The starting design is a 124-residue nanobody directed at an HNH endonuclease from Streptomyces.

Target: MARIRIWIDPFHADGTVCTHAIKPSGKPRDPKSGCTGRKNYQVMCSEHGKVGEPHGLRVLAEPAQSAHRDSHKAVPASNAA

Starting design: QVQLVESVGGLVQPGDSLRLSCAASGPDADFDHMAWFRQVPGKEREFVSHINDDYGTLYADSVEGRFTISRDSAKRTVYLQMNTLAPEDTAAYYCAAWYDYDYYRSEYPTKVSWGQGTLVTVSS

The two are predicted to dock like this:
């Protein structure tokens, strides 16, 4: 059985995952790379795909990443109740 | 150790302006990202504004048009100009800073450095 992986991917405006070296601004470090820059960040799950809404900063996506990770550990949908 | 020190806040009237500053000191204090958050007692800390090292900015909807973030990289300082203040802006304001992590698919949480907070009170 594969292990559950939960991570945050950066995305270009066209919806493709950004694998390019980038500046903190989200712009490409190499202007000749073809990278269009990072538009947003999305929590990803190896079982569920994209989770929740996209966020303008990675740090703002991190609470959603943690919440989704906890949902795999707890009683169904644990609403923390 | 890295320290973030906010300016003294204040007590102001509705419609007034106030400018906060936050200076980073210590080794490796040239952060990629600087931001302001705020917290009303009994509520979760909320995002206010962010500025990156290329001076791109982001604002929470509740403050856009009224607040302006800026930075002076030579002084390692971030500023928050708060205009048209209202009682709902009353909160403890916290400076935050972090480095951009060069992870393609990061599973690690961002390590955020926080200031001690400064109180802004807008009288009703």
């Amino acid at each position: 059985m594969a292990r559950i992986r939960i991570w945050i991917d950066p995305f270009h405006a066209d919806g493709t995952v950004c694998t390019h070296a980038i500046k903190p601004s989200g712009k490409p470090r190499d202007p000749k790379s073809g990278c269009t820059g990072r538009k947003n960040y999305q929590v990803m799950c190896s079982e569920h795909g994209k989770v929740g809404e996209p966020h303008g900063l990675r740090v703002l996506a991190e609470p959603a990443q943690s919440a989704h990770r906890d949902s795999h550990k707890a009683v169904p949908a644990s609403n923390a109740a | 150790q890295v320290q973030l020190v906010e300016s003294v806040g204040g007590l102001v009237q509705p419609g007034d302006s106030l400018r906060l500053s936050c200076a980073a000191s210590g080794p490796d204090a040239d952060f990629d990202h600087m931001a302001w958050f705020r917290q009303v007692p009994g509520k979760e800390r909320e995002f206010v504004s962010h500025i990156n090292d290329d001076y791109g900015t982001l604002y929470a909807d509740s403050v856009e048009g009224r607040f302006t973030i800026s930075r002076d990289s030579a002084k390692r300082t971030v500023y928050l100009q708060m205009n048209t203040l209202a009682p709902e802006d009353t909160a403890a304001y916290y400076c935050a800073a972090w480095y951009d992590y060069d992870y393609y698919r990061s599973e690690y949480p961002t390590k955020v450095s926080w200031g001690q907070g400064t109180l802004v009170t807008v009288s009703s």

All structures and binding outcomes here are computed predictions, and none comes from an assay. Numbering runs sequentially along each chain, not by an antibody scheme.

The binder's CDR1 and CDR2 lie against the target's Pro24–Lys27 loop, where binder Asp54 forms a salt bridge with Lys27. Binder Phe47, His50, Leu58, Trp98 and Thr110 cover a hydrophobic patch of target Leu57, Val59 and Leu60. From CDR3, Arg105 reaches target Trp7 and Asp9.

Each round alters the working design, the best binder so far. Substitutions are always in the binder, and contacts name the binder's residue first.

## Round 1

Q: In CDR3, Tyr104 rests on target Thr19, while Tyr99 and Glu107 have no lasting contacts. Is predicted binding preserved with Y99D, Y104H and E107N?

A: Yes, essentially, and the starting design stays. His104 only grazes Arg38, Asn107 grazes Arg69, and Asp99 touches nothing consistently. Packing against Thr19 seems dispensable.

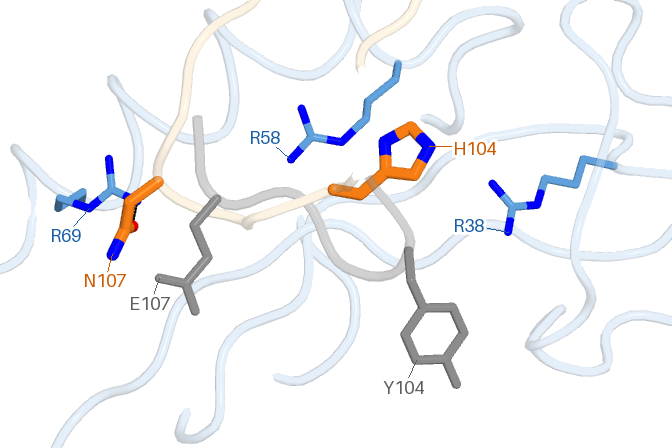
Y104H and E107N with target Arg38, Arg58 and Arg69, the old binder overlaid on the new pose (old side chains gray, new orange, target blue). Each close-up shows one of several predicted models, with close polar atoms joined by dashes; the description keeps to bonds found in a majority of the models.

## Round 2

Q: Asp32 in CDR1 lies against target Pro24, Val112 brushes Val59, and Glu107 is unengaged. How is modelled binding affected by D32S, E107N and V112T?

A: It isn't, really, so nothing is kept. Ser32 hydrogen-bonds to the Pro24 backbone and also reaches Ser25. Asp53 and Asp54 lose their packing against that loop, perhaps cancelling the gain.

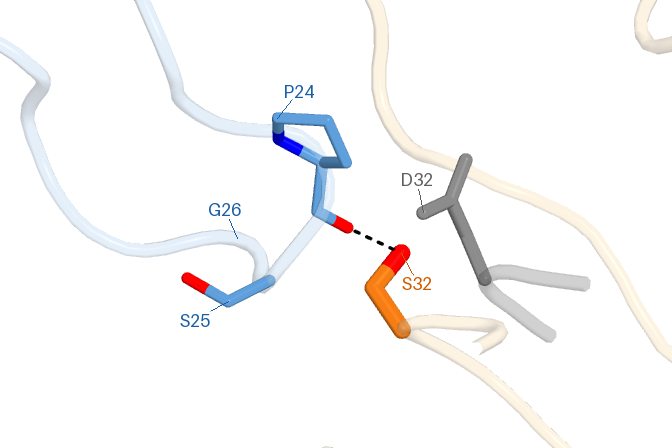
D32S with target Pro24, Ser25 and Gly26.

## Round 3

Q: In CDR3, Asp100 sits against target Pro24 and Ser106 skims Arg58. Do D100P and S106D reduce predicted affinity?

A: Yes, and both are dropped. No reliable complex emerges, so there are no new contacts to read. Proline may constrain the loop unfavorably, though either change could be responsible.

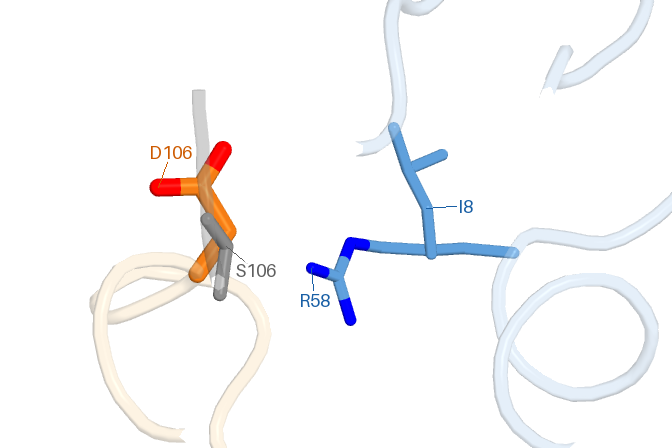
S106D with target Ile8 and Arg58.

## Round 4

Q: Asn52 in CDR2 leans on target Ser25, and Pro109 in CDR3 grazes Glu62. Is predicted binding preserved with N52L and P109D?

A: No, it's reduced, and the pair is discarded. The binder's placement becomes uncertain. Leucine may suit the polar Ser25 poorly, or aspartate may repel Glu62.

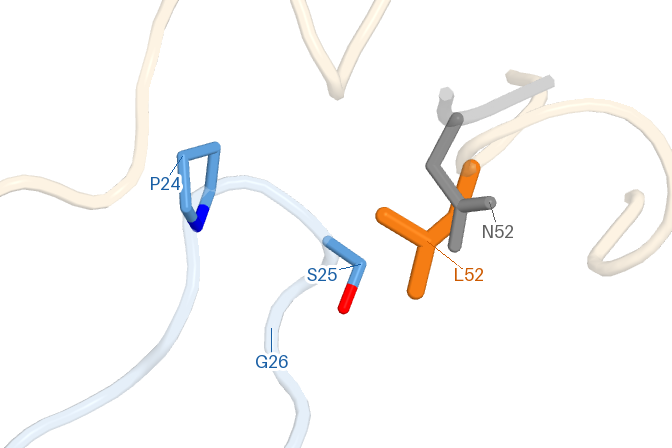
N52L with target Pro24, Ser25 and Gly26.

## Round 5

Q: Asp53 contacts target Pro24, while Arg105 lies against Trp7 and forms a salt bridge with Asp9. How is computed binding affected by D53E and R105K?

A: Negatively, so the starting design remains. No dependable pose appears, although both charges are conserved. Lysine lacks arginine's flat guanidinium group, which suits both rings and carboxylates, but the longer Glu53 could also be at fault.

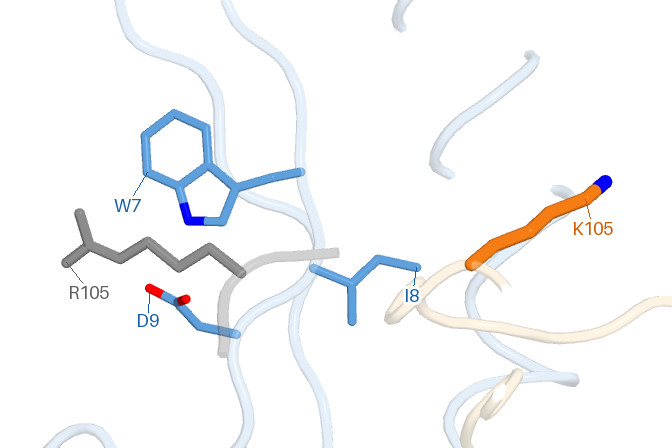
R105K, overlaid on the earlier design's pose, with target Trp7, Ile8 and Asp9.

## Round 6

Q: Neither Phe31 in CDR1 nor Glu107 in CDR3 touches the target consistently. Do F31L and E107N reduce predicted affinity?

A: No, they raise it, and both enter the working design. Leu31 stays unengaged and Asn107 only brushes Arg58. Tyr104 gains contact with Ala21, while Asp54 leaves Ser25 and Arg105 loses its Trp7 packing. These contacts do not explain the improvement.

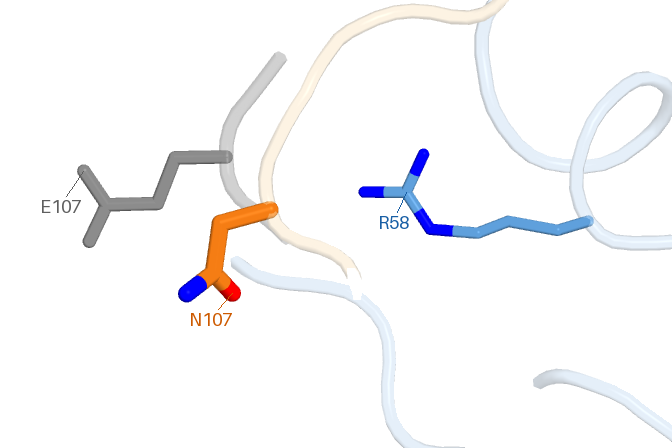
E107N with target Arg58, the old binder overlaid on the new pose.

## Round 7

Q: Tyr101 has no regular partner, and Tyr103 skims target Ile22 and Arg29. Thr110 rests on Val59 and hydrogen-bonds to Glu62 through side chain and backbone. Is predicted binding preserved with Y101D, Y103D and T110P?

A: No, it's greatly reduced, and none is kept. The complex cannot be placed reliably. Proline has neither threonine's hydroxyl nor a backbone NH to offer Glu62, a plausible cause, though losing the tyrosines may also matter.

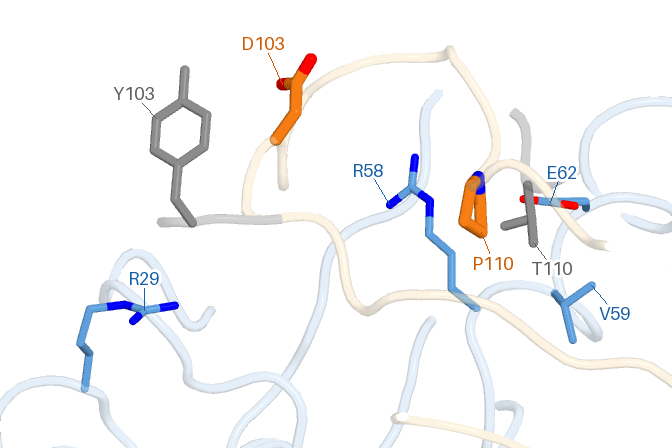
T110P and Y103D with target Arg29, Arg58, Val59 and Glu62.

## Round 8

Q: Asp53 touches target Pro24, Asp102 grazes Arg29 and Arg38, and Thr110 holds Val59 and Glu62. How is modelled binding affected by D53Q, D102Y and T110D?

A: Very negatively, leaving the working design unchanged. No trustworthy pose results. Aspartate would put a negative charge beside Glu62 and remove threonine's methyl group. Both replacements of Thr110 accompany large losses, although neither is tested alone.

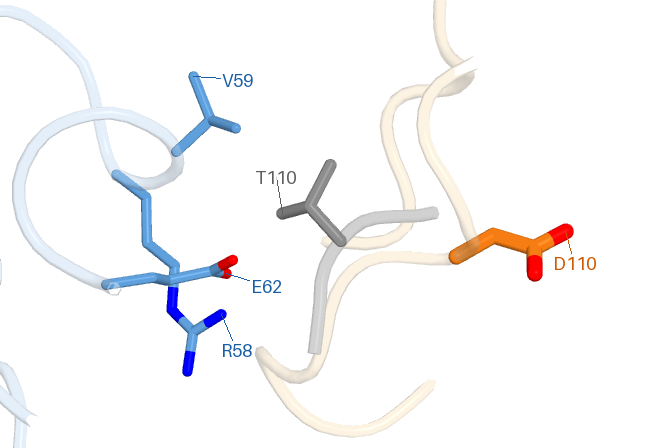
T110D, overlaid on the earlier design's pose, with target Arg58, Val59 and Glu62.

## Round 9

Q: Leu58 lies against target Gly56 and Leu57, Asp100 meets Pro24, and Pro109 skims Arg58 and Glu62. Do L58F, D100E and P109K reduce predicted affinity?

A: No, they leave it about as is, and are not adopted. Phe58 retains Leu57, the longer Glu100 reaches Ile22 as well as Pro24, and Lys109 stays peripheral. His33 loses Pro24 and Tyr104 loses Ala21, so gains and losses may balance.

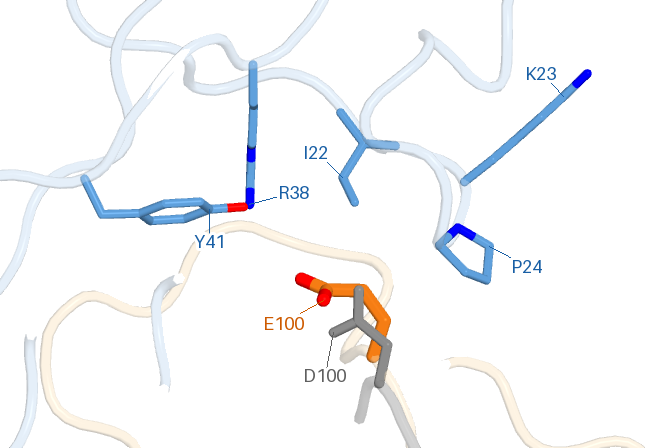
D100E with target Ile22, Lys23, Pro24, Arg38 and Tyr41.

## Round 10

Q: Asp32 rests on target Pro24, Tyr99 is unengaged, and Val112 brushes Val59. Is predicted binding preserved with D32S, Y99D and V112T?

A: Preserved and improved, so all three carry forward. The pose shifts: Ser32 lies against Pro24 and Ser25, Asp99 meets Pro24, and Thr112 contacts Val59 while hydrogen-bonding to Glu62. His33 and Asn52 trade packing for hydrogen bonds to the Ser25 backbone.

Smaller side chains at 32 and 99 may let the target loop settle in. Each substitution appeared earlier without a net gain, so the combination probably matters.

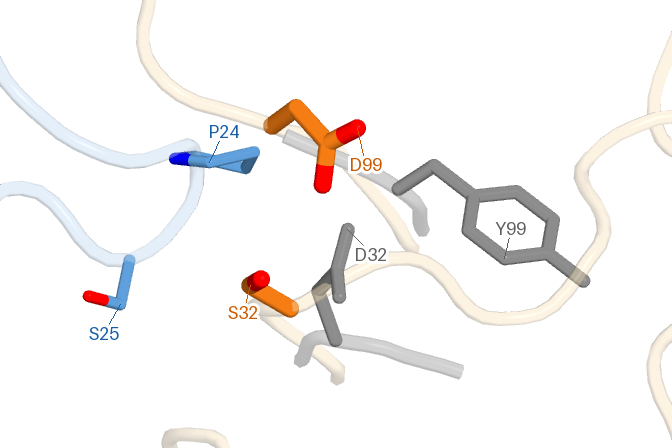
D32S and Y99D with target Pro24 and Ser25.

## Round 11

Q: Ser32 adjoins target Pro24 and Ser25, and Tyr104 rests on Thr19. Asp100 now shares a backbone hydrogen bond with Pro24, touches Gly26 and hydrogen-bonds to Tyr41. How is computed binding affected by S32P, D100Q and Y104H?

A: It falls sharply, and the set is dropped. No convincing pose is found. Proline could distort CDR1, or glutamine could upset the hydrogen bonding at 100. Y104H, tolerated in round 1, is a weaker suspect.

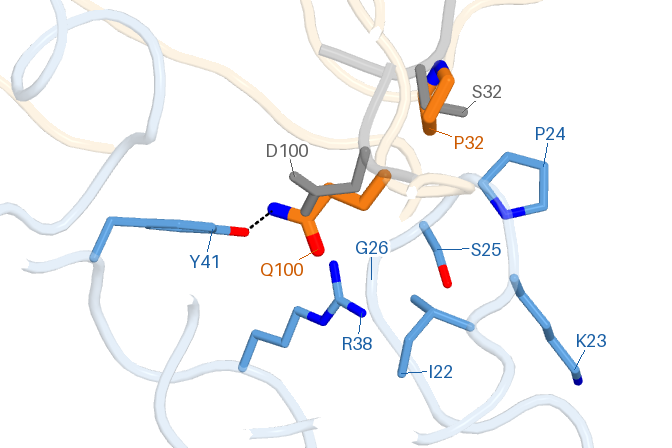
D100Q and S32P with the target's Ile22–Gly26 stretch, Arg38 and Tyr41.

## Round 12

Q: Ser32 lies against target Pro24 and Ser25, Asp53 grazes Ser25, and Tyr104 contacts Thr19. Do S32E, D53H and Y104F reduce predicted affinity?

A: Yes, greatly, so the working design stands. The binder has no settled placement. Larger side chains at 32 and 53 may crowd the target loop, though the changes cannot be separated.

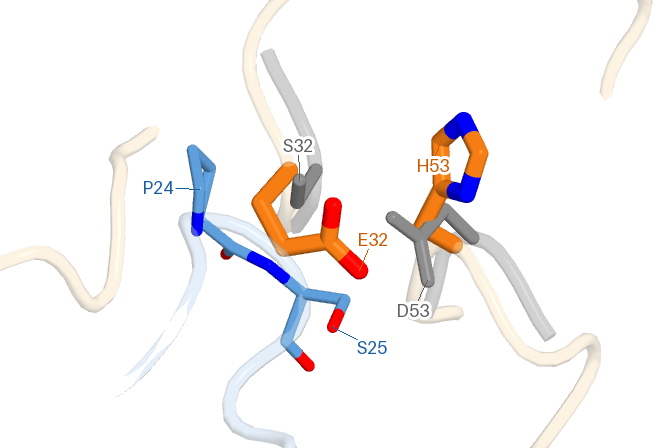
S32E and D53H with target Pro24 and Ser25.

## Round 13

Q: Gly56 in CDR2 has no lasting contact, Tyr104 rests on target Thr19, and Lys111 skims Arg58. Is predicted binding preserved with G56T, Y104H and K111I?

A: Preserved and improved, and all three join the working design. Thr56 and His104 are unengaged, while Ile111 settles against Val59. Tyr103 gains packing with Arg58, and hydrogen bonds link Asn107 to Gln65 and Thr110 to Arg58. Phe37 loses Leu60 and Trp98 loses Leu57.

Replacing a positive charge near Arg58 with a hydrophobic partner for Val59 plausibly helps, but K111I is not isolated.

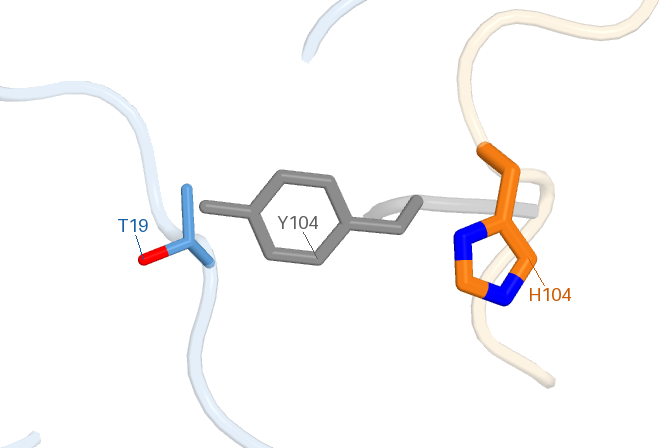
Y104H with target Thr19.

## Round 14

Q: His50 in CDR2 lies against target Leu57, and Tyr101 brushes Ile22 and Arg38. How is modelled binding affected by H50Y and Y101I?

A: Very negatively, and neither is kept. The pose becomes unreliable. Tyrosine may be too large beside Leu57, or isoleucine may alter the shape of CDR3.

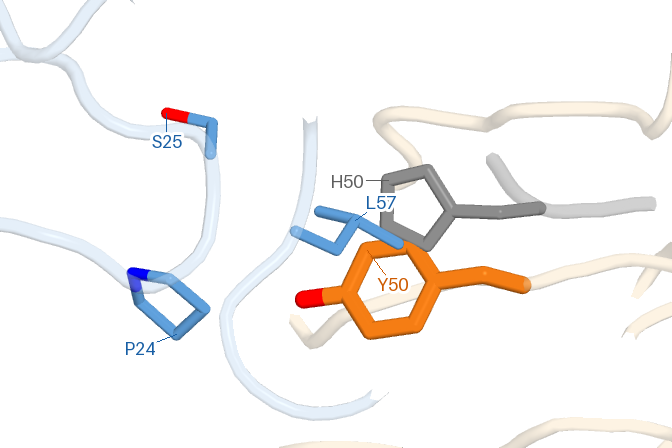
H50Y with target Pro24, Ser25 and Leu57.

## Round 15

Q: Ser32 contacts target Pro24 and Ser25, and Asn107 hydrogen-bonds to Gln65 and Arg69. Do S32D and N107E, which restore starting residues, reduce predicted affinity?

A: Yes, by a wide margin, so both are discarded. No credible complex forms. Residues that the original pose accommodated may no longer fit the shifted one.

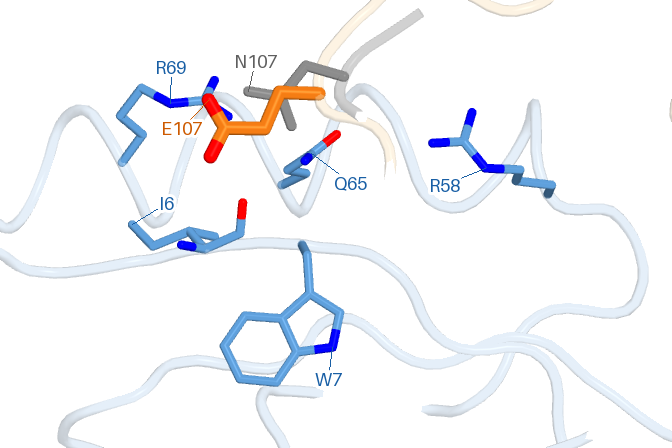
N107E with target Ile6, Trp7, Arg58, Gln65 and Arg69.

## Round 16

Q: Tyr101 grazes target Ile22 and Arg38, Asn107 hydrogen-bonds to Gln65 and Arg69, and Ile111 rests on Val59. Is predicted binding preserved with Y101D, N107E and I111L?

A: No, it's reduced, and the working design stays. Asp101 forms a salt bridge with Arg58. Glu107 forms another with Arg5, touches Trp7, and bonds to Gln65 and Arg69 through its backbone. However, Leu111 and Phe37 lose Val59, while Tyr103 and Ser106 lose Arg58.

The salt bridges apparently do not repay those losses. Since Glu107 is accommodated here, S32D may explain part of the larger drop in round 15.

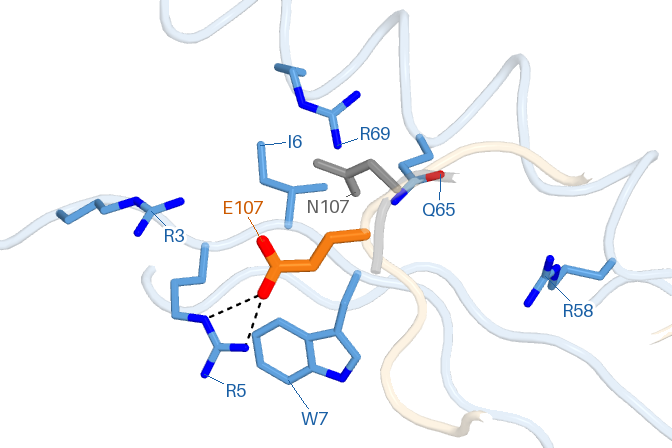
N107E with target Arg3, Arg5, Ile6, Trp7, Arg58, Gln65 and Arg69.

## What this target wants

The best design overall comes from round 13 and carries F31L, D32S, G56T, Y99D, Y104H, E107N, K111I and V112T. It has a confidently modelled interface and is predicted to bind far better than the start.

Final design: QVQLVESVGGLVQPGDSLRLSCAASGPDADLSHMAWFRQVPGKEREFVSHINDDYTTLYADSVEGRFTISRDSAKRTVYLQMNTLAPEDTAAYYCAAWDDYDYHRSNYPTITSWGQGTLVTVSS

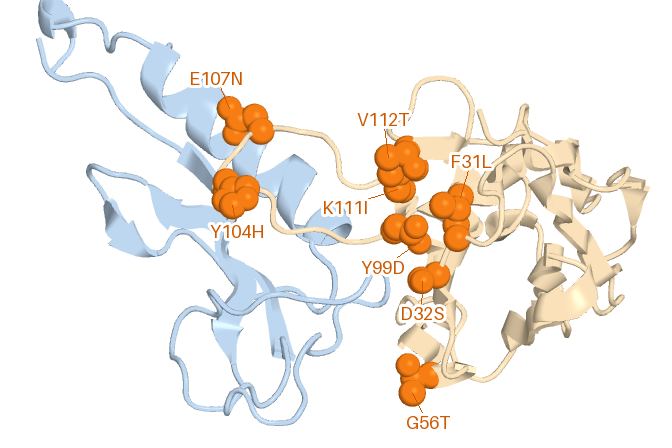
The final complex, with the target pale blue, the binder pale orange and changed side chains as orange spheres.

At the target's Pro24–Lys27 loop, the predictions favor compact polar side chains: binder Ser32 and Asp99 for close packing, His33, Asn52 and Asp100 for hydrogen bonds to its backbone, and Asp54 to pair with Lys27.

Over target Leu57, Val59 and Leu60, they favor aliphatic and aromatic cover from binder Phe37, Phe47, His50, Leu58, Trp98 and Ile111. Binder Thr110 suits the boundary, touching Val59 while hydrogen-bonding to Arg58 and Glu62. Target Arg58 also takes binder Tyr103 and the backbones of Ser106 and Tyr108. Target Gln65 and Arg69 favor the neutral amide of binder Asn107, while target Trp7 and Asp9 suit arginine at 105.

Most evidence comes from grouped substitutions, so the cautions are tentative. The predictions disfavor replacing Thr110 or Arg105, introducing proline at 32 or 100, enlarging residues 50 or 53, putting an acid at 32 once the pose has shifted, and trading Val59 packing for extra salt bridges.